User: A tyrosine lies beside a cluster of leucines in a largely helical site on my target, Sigma-70 region 2 from Peptostreptococcus. What makes a minibinder suit this surface?

Target sequence: MNFEDIFDKYFDKVYKFINMKTLNHMDAEDIALLVFEKVHANLDTYSSSKSSFETWLFSIVRNEIASFYRKKQIQTVSMDATGPLVDTDQSPEKIVEMTDINSDLKLALAKLSDKERTIIAYKYGADMKNTDIGDLLGISSANVGVVLFRALKKLKKELQKDNL

Starting binder, 68 residues: MSSLERFARFTLRRLEAYEASPAGKTAYGRRVLRAIQASAALQFYLLSGETPDPDEIMEVMRRVLEGE

Predicted starting complex, target first:
Amino acid sequence: MNFEDIFDKYFDKVYKFINMKTLNHMDAEDIALLVFEKVHANLDTYSSSKSSFETWLFSIVRNEIASFYRKKQIQTVSMDATGPLVDTDQSPEKIVEMTDINSDLKLALAKLSDKERTIIAYKYGADMKNTDIGDLLGISSANVGVVLFRALKKLKKELQKDNL
Amino acid sequence: MSSLERFARFTLRRLEAYEASPAGKTAYGRRVLRAIQASAALQFYLLSGETPDPDEIMEVMRRVLEGE
């Protein structure tokens, strides 16, 4: 499988995961580019006997997210994979509205813990099955299901306009 | 108007405008559109209990608005 086939097959999945994980579309663009530079440079080291391609790919994704925010981190802020939640939201309304996740959903996703948002991003961003998510994270698929249930309940609560 | 109907109306208008725009017609813009459709499908699921295919989310939202 050559790099062009890999890029065509996986770029959208990787971008959607990073965007939902980081809640910053400009950072997600930069990180996705860095990921595929690393894939291109290291494809010859991939071994199917060691891991599935998705496992290998998403290890690169995780490492690039962490590295990206380590470099951006202000001295007083710990390793928080959630970048600034405030982005440029007051330019031409139609263009700003289309470049990012819906603001209601974005605010709701920001209320999740890092673990919860990571699992949501795998499930709904990267369209992964619970068993594959569990394999990536070293936890059971049942545990993935529990975290997803809790996260979805929180998201539903945050999206309701009339909370009593 | 229900929360689902408000979400569908707002989101469908935005996606249709982007799809018609010069930015939405580029290869990059189509990738952005697909990513927004994925998050829209998640939000639709949270509001309705139904899990639409992200590729069908715009048509699903149109049916919500037409069905009422």

Expert: We can compare each design with its parent, the best design up to that point. The structures and their effects on binding are all computed estimates, untested by experiment.

User: Is the binder with Ala38→Tyr/Leu46→Phe predicted to bind less or more avidly than the start?

Expert: Less avidly, by prediction. Both positions lie in binder helix 2, where Ala38 grazes target Lys16 and Tyr124, and Leu46 nestles against target Leu152, Leu155 and Leu159. Two aromatic rings may crowd this surface, though the design has no reliable pose to confirm it.

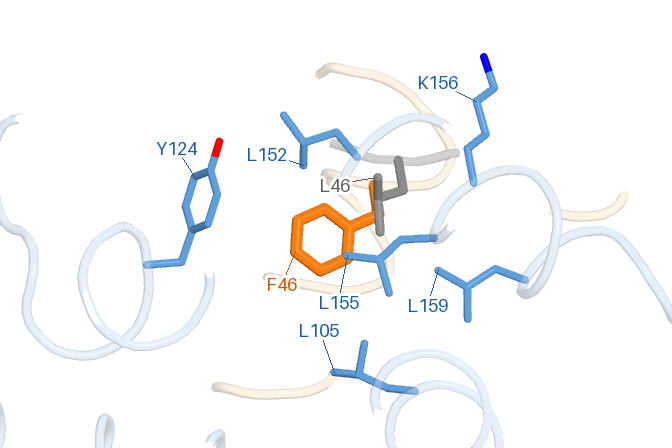
Leu46→Phe near target Leu152, Leu155 and Leu159, with the old side chain gray, the new one orange and target residues blue. Each close-up shows one of several predicted models, with close polar atoms joined by dashes; a bond that most other predictions lack is treated as absent in the text.

User: Does Gln43→Tyr/Leu46→Glu make the modeled binder stick better?

Expert: No, it makes predicted binding worse. In the parent, Gln43 of helix 2 rests against target Leu105 and Leu159, next to binder Leu46. The new contacts are uncertain, but burying a charged glutamate among leucines is usually costly.

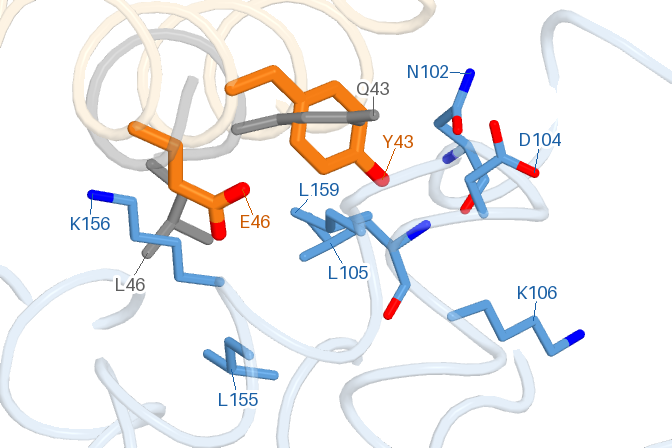
Gln43→Tyr/Leu46→Glu laid onto the parent's pose, near target Leu105, Leu155 and Leu159.

User: Is Asp55→Glu expected to increase affinity?

Expert: No; essentially no change is expected. Neither acid at this helix 3 position keeps a steady contact with the target. Binder Gln43 gains packing and a hydrogen bond with target Asn102, without evident benefit, so the start remains the parent.

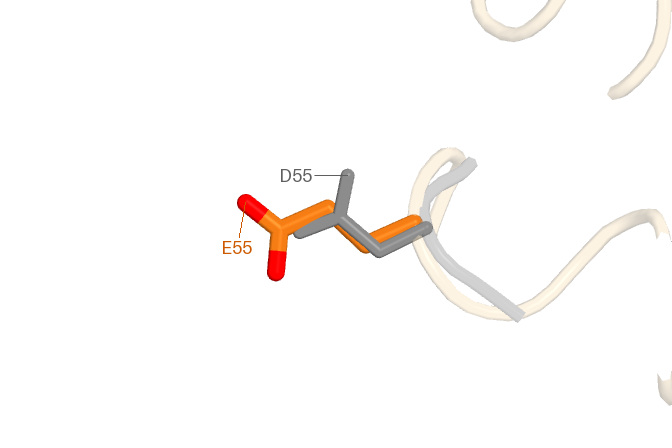
Asp55→Glu, with no target residue near enough to draw.

User: Should Leu42→Tyr/Tyr45→Trp bind less or more avidly?

Expert: Less avidly, the prediction says. On the parent's helix 2, Leu42 meets target Leu105 and Tyr124, while Tyr45 leans on target Leu152. Both replacements are larger and may fit poorly, although their placement is unresolved.

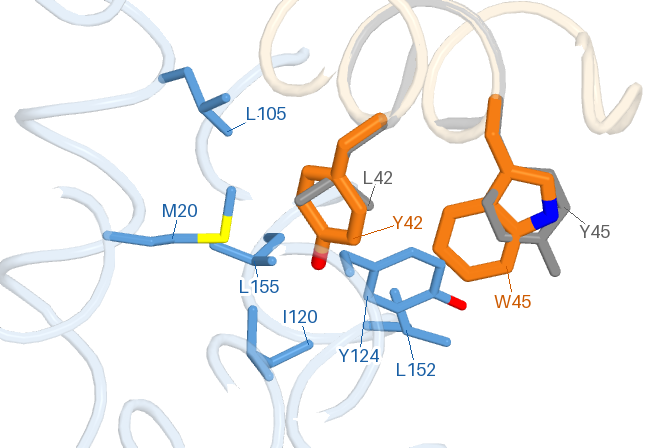
Leu42→Tyr/Tyr45→Trp laid onto the parent's pose, near target Leu105, Tyr124 and Leu152.

User: Does Leu46→Phe alone improve predicted binding?

Expert: No, predicted binding worsens. No dependable pose emerges, but this design isolates the position. Phenylalanine is hydrophobic too, so target Leu152, Leu155 and Leu159 seem to select for leucine's size and branched shape.

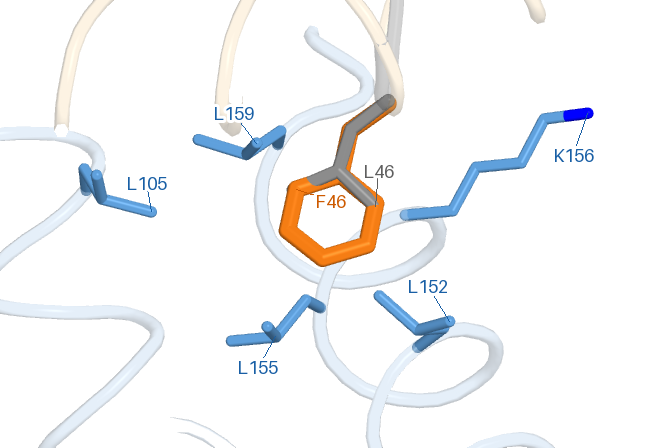
Leu46→Phe laid onto the parent's pose, facing target Leu152, Leu155 and Leu159.

User: Is Arg31→Tyr expected to increase affinity?

Expert: Yes, an increase is expected, and this design becomes the parent. Arg31, in binder helix 2, lies against target Phe11 and Asp12 and forms a salt bridge with the latter. Tyrosine gives up the bridge but touches both residues, and its ring plausibly suits the phenylalanine better. Elsewhere, binder Phe10, Thr11 and Arg14 gain contacts with target Asn102, while binder Leu42 and Gln43 lose those with target Leu105 and Leu159, respectively.

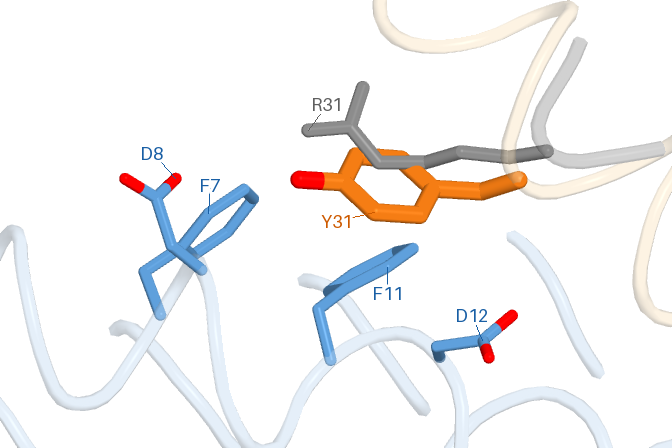
Arg31→Tyr beside target Phe7, Asp8, Phe11 and Asp12.

User: Should Ala17→Leu/Leu46→Ser bind less or more avidly than this new parent?

Expert: Far less avidly, as modeled. Ala17 in binder helix 1 only brushes target Met98, whereas binder Leu46 engages the target's leucine cluster and Lys156. Small, polar serine probably leaves that patch uncovered, though the pose is uncertain and either change could contribute.

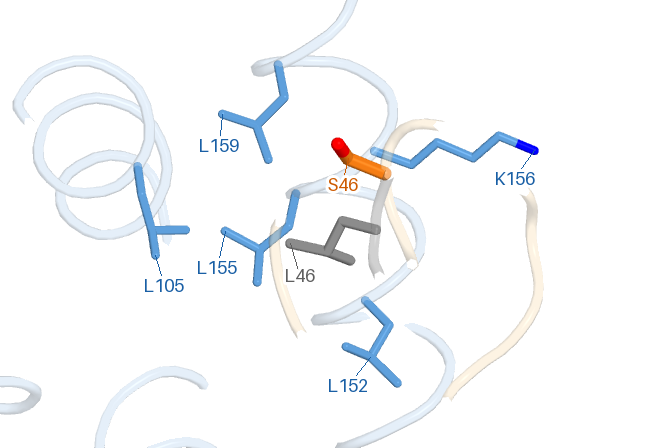
Leu46→Ser near target Leu152, Leu155, Lys156 and Leu159.

User: Does Thr11→Ile/Leu42→Phe make the modeled binder stick better?

Expert: No, it makes predicted binding much worse. The parent's Thr11, in helix 1, hydrogen-bonds to target Asn102, and its Leu42 touches target Met20 and Tyr124. Isoleucine lacks the hydroxyl and phenylalanine adds bulk, but no trustworthy pose shows which matters.

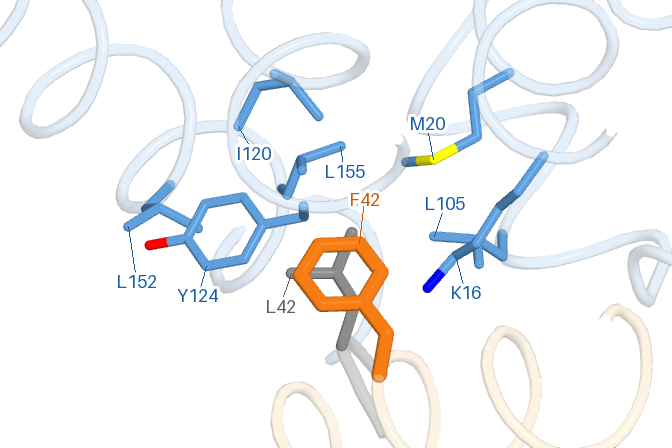
Leu42→Phe among target Met20, Leu105, Ile120 and Tyr124.

User: Is Arg34→Tyr/Leu46→Glu expected to increase affinity?

Expert: No; a large decrease is expected. Arg34 in binder helix 2 makes a salt bridge with target Asp12 that tyrosine cannot, and glutamate again brings charge to the position facing the target's leucines. Both are plausible costs, inferred from the parent because this design has no settled pose.

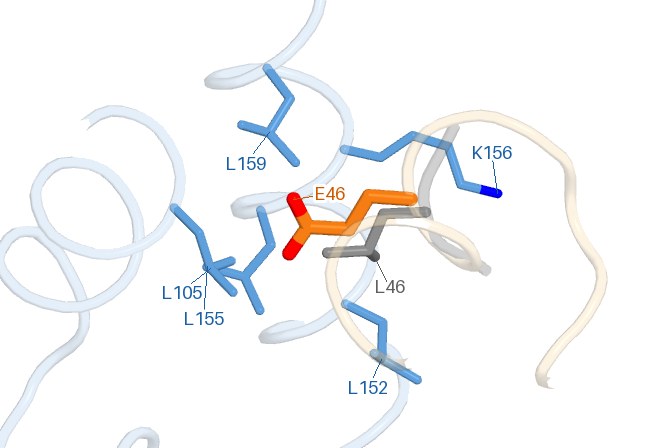
Leu46→Glu laid onto the parent's pose, near target Leu152, Leu155 and Leu159.

User: Is Tyr31→Arg/Ile36→Arg predicted to bind less or more avidly?

Expert: Far less avidly, by prediction. The binder loses its ring against target Phe11 and Asp12, along with the helix 2 isoleucine that touches target loop residues Thr99 and Asp100. Where the arginines go is unclear, but undoing the earlier gain probably explains part of the drop.

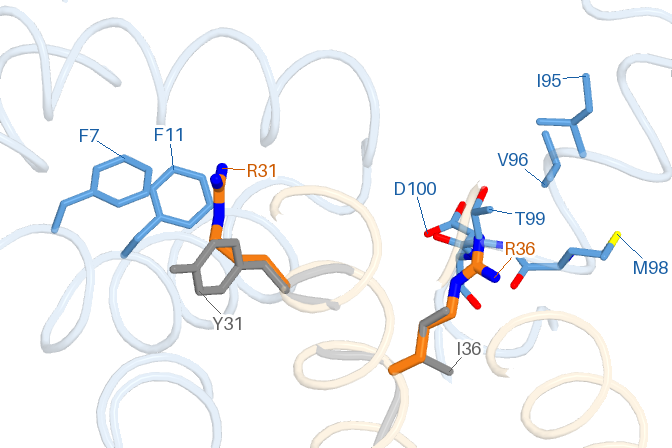
Tyr31→Arg/Ile36→Arg laid onto the parent's pose, near target Phe11, Thr99 and Asp100.

User: Does Gln43→Lys/Leu46→Tyr improve modeled binding?

Expert: No, modeled binding is much worse. The parent's Gln43 hydrogen-bonds to target Asn102 and Asp104 and touches Leu105. Lysine cannot accept hydrogen bonds as an amide can, and tyrosine may be too bulky and polar for the leucine cluster. Neither can be placed with confidence.

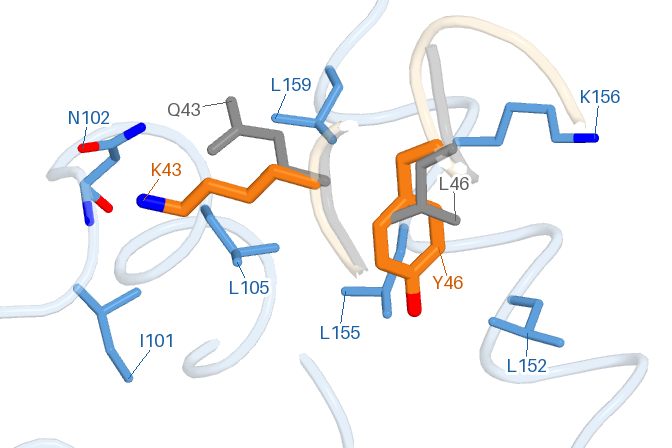
Gln43→Lys/Leu46→Tyr laid onto the parent's pose, near target Asn102, Leu105, Leu155 and Leu159.

User: Is Phe10→Met/Leu46→Met expected to raise affinity?

Expert: No; a large decrease is expected. In the parent, Phe10 of helix 1 rests on target Asn102 and Leu46 sits in the leucine cluster. Methionine keeps both positions hydrophobic, so shape or added flexibility may be the problem, though no reliable pose supports that reading.

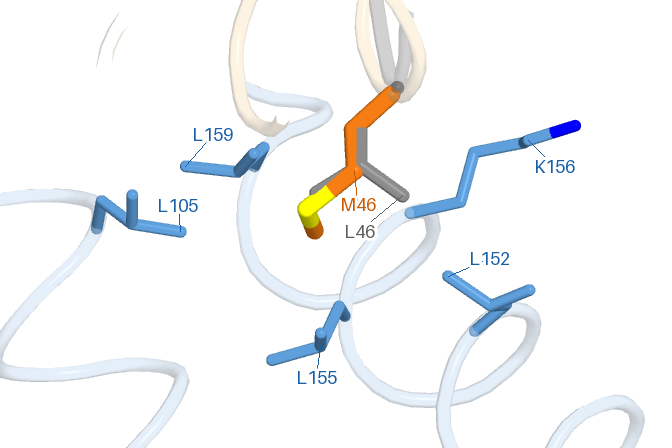
Leu46→Met laid onto the parent's pose, beside target Leu152, Leu155 and Leu159.

User: Should Tyr28→His/Tyr31→Arg bind less or more avidly?

Expert: Less avidly, as computed. At position 28 in binder helix 2, histidine keeps tyrosine's contact with target Glu29 and adds a hydrogen bond. Binder Arg31 still touches target Phe11 and Asp12, but binder Phe10, Thr11 and Arg14 all let go of target Asn102. Those contacts come and go with Tyr31, suggesting that it influences how helix 1 sits.

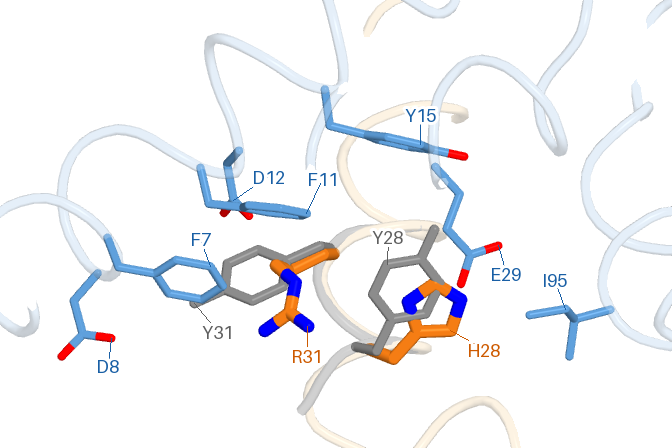
Tyr28→His/Tyr31→Arg near target Phe11, Asp12, Tyr15 and Glu29.

User: Does Arg34→Asn/Gln43→Arg make the modeled binder stick better?

Expert: No, predicted binding is much worse. Short, neutral asparagine cannot keep the salt bridge to target Asp12, and arginine may disturb glutamine's hydrogen bonds to target Asn102 and Asp104. The new arrangement is unresolved.

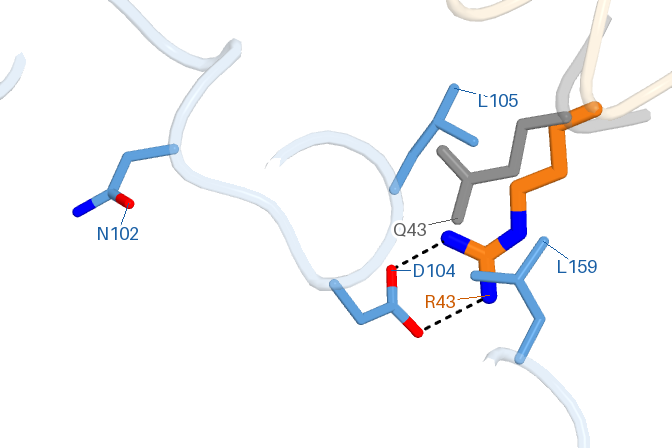
Gln43→Arg near target Asn102, Asp104, Leu105 and Leu159.

User: Is Thr11→Asn/Tyr18→Trp expected to increase affinity?

Expert: No; a large decrease is expected. On the parent's helix 1, Thr11 hydrogen-bonds to target Asn102 and Tyr18 touches target Thr99. The replacements remain polar and aromatic, respectively, and without a credible pose the contacts don't explain so large a loss.

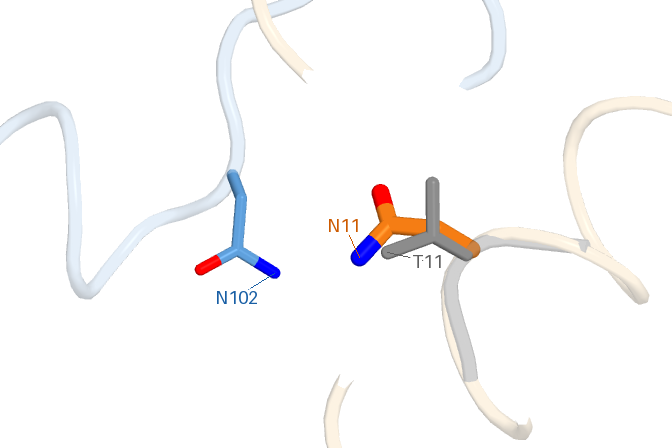
Thr11→Asn beside target Asn102.

User: Should Phe10→Arg/Ser39→Met bind less or more avidly?

Expert: Far more avidly, by prediction, so both changes carry forward. Ser39 in binder helix 2 touches only target Ile101, whereas methionine reaches target Met20, Asn102, Leu105 and Lys106. Binder Arg10 merely skims target Asp104, replacing phenylalanine's contact with Asn102.

The pose also shifts. Binder Arg14, Tyr31 and Ala35 gain target Ile101, Tyr15 and Asn19, respectively, while helix 1 loses its hydrogen bonds to target Asn102 and binder Leu42 leaves target Met20. A long nonpolar side chain filling a recess is the likeliest explanation, though neither change appears alone.

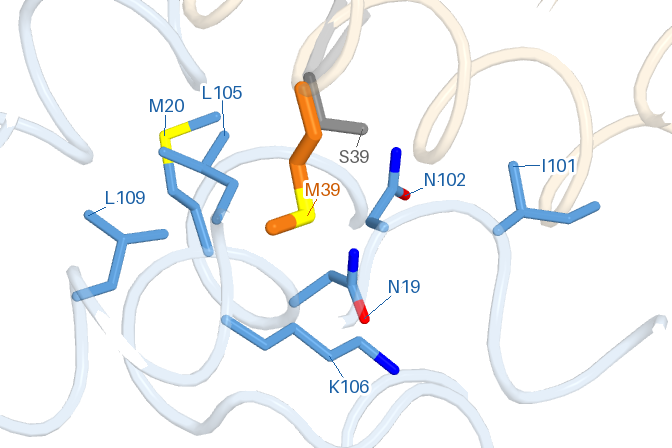
Ser39→Met among target Met20, Ile101, Asn102, Leu105 and Lys106.

User: Does Tyr28→Glu/Leu46→Asn improve predicted binding over that parent?

Expert: No, it makes predicted binding much worse. Binder Tyr28 lies against target His25 and Glu29, where another glutamate could be repelled, and asparagine is a polar substitute for leucine in the hydrophobic cluster. Both explanations are tentative, since the pose is uncertain.

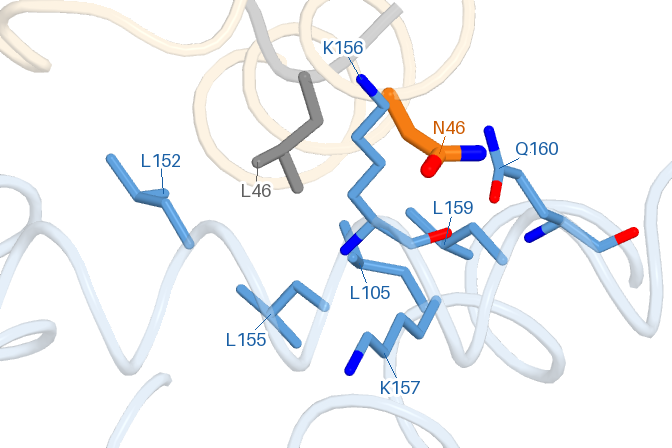
Leu46→Asn near target Leu152, Leu155 and Leu159.

User: Is Val32→Ser/Met39→Ser expected to increase affinity?

Expert: No; a large decrease is expected. On the parent's helix 2, Val32 touches target His25 and Met39 reaches between target Met20 and Leu105. The design cannot be placed reliably, but two serines would presumably surrender much of that packing.

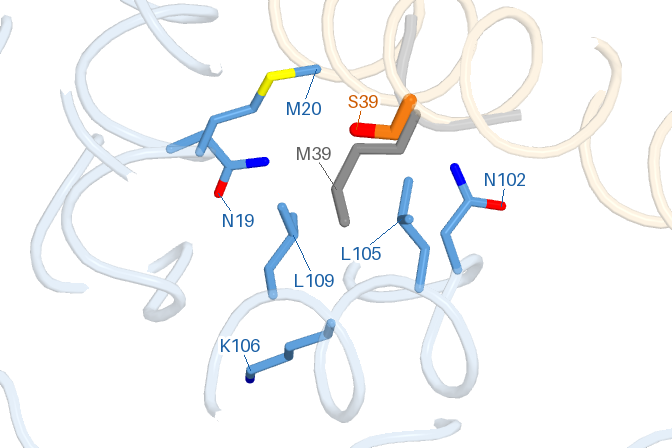
Met39→Ser near target Met20, Asn102, Leu105 and Lys106.

User: Should Tyr28→Met/Ile36→Trp bind less or more avidly?

Expert: More avidly, as modeled, and both changes are kept. Binder Met28 retains target Glu29 and trades His25 for Phe11 and Tyr15. Binder Trp36 keeps isoleucine's contact with target Ile101 and picks up His25. Binder Val32 and Ala35 gain target Tyr15 and Lys16, respectively, while binder Tyr31 and Arg34 lose packing against target Tyr15 and Asp12. Broader coverage of the target's rings may explain the gain, which belongs to the pair.

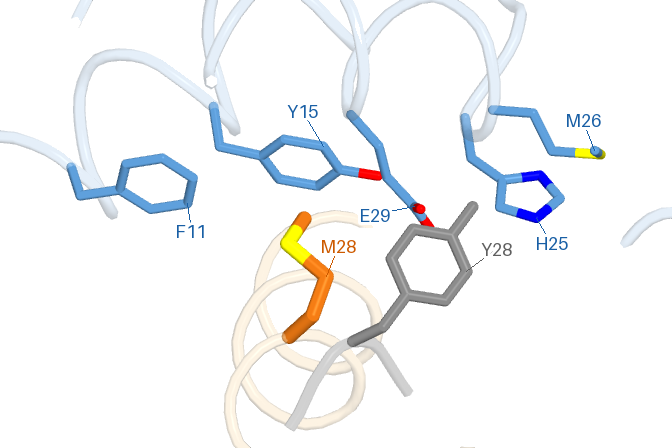
Tyr28→Met near target Phe11, Tyr15, His25 and Glu29.

User: Which design is best overall?

Expert: The one carrying Phe10→Arg/Tyr28→Met/Arg31→Tyr/Ile36→Trp/Ser39→Met. It is predicted to bind far better than the start, with a confidently modeled interface.

Its sequence: MSSLERFARRTLRRLEAYEASPAGKTAMGRYVLRAWQAMAALQFYLLSGETPDPDEIMEVMRRVLEGE

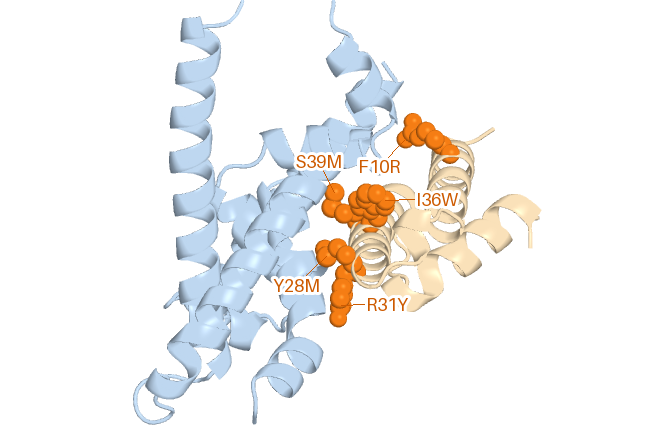
The whole final complex, with the target pale blue, the binder pale orange and side chains that differ from the start as orange spheres.

User: What does this target want from a binder?

Expert: The predictions favor a largely hydrophobic face on binder helix 2. At one end, they favor Leu46 against target Leu152, Leu155 and Leu159, supported by binder Leu42, Gln43 and Tyr45. In the middle, they favor a long nonpolar Met39 reaching target Met20, Leu105 and Leu109, and a broad Trp36 ring against target His25 and Ile101. At the other end, binder Met28 and Tyr31 cover the area around target Phe11. Of these new residues, only Tyr31 shows its benefit in isolation.

Salt bridges flank this face in the best model, from binder Arg34 to target Asp12 and from binder Arg10 to target Asp104, while binder Arg14 and Leu15 lean on target Ile101.

Above all, the predictions disfavor replacing binder Leu46: every design with an aromatic, polar, charged or methionine substitute fares worse, though only phenylalanine appears alone. On the weaker evidence of paired changes, they also disfavor aromatics at binder position 42, serines at 32 and 39, and giving up Thr11, Arg34 or Gln43.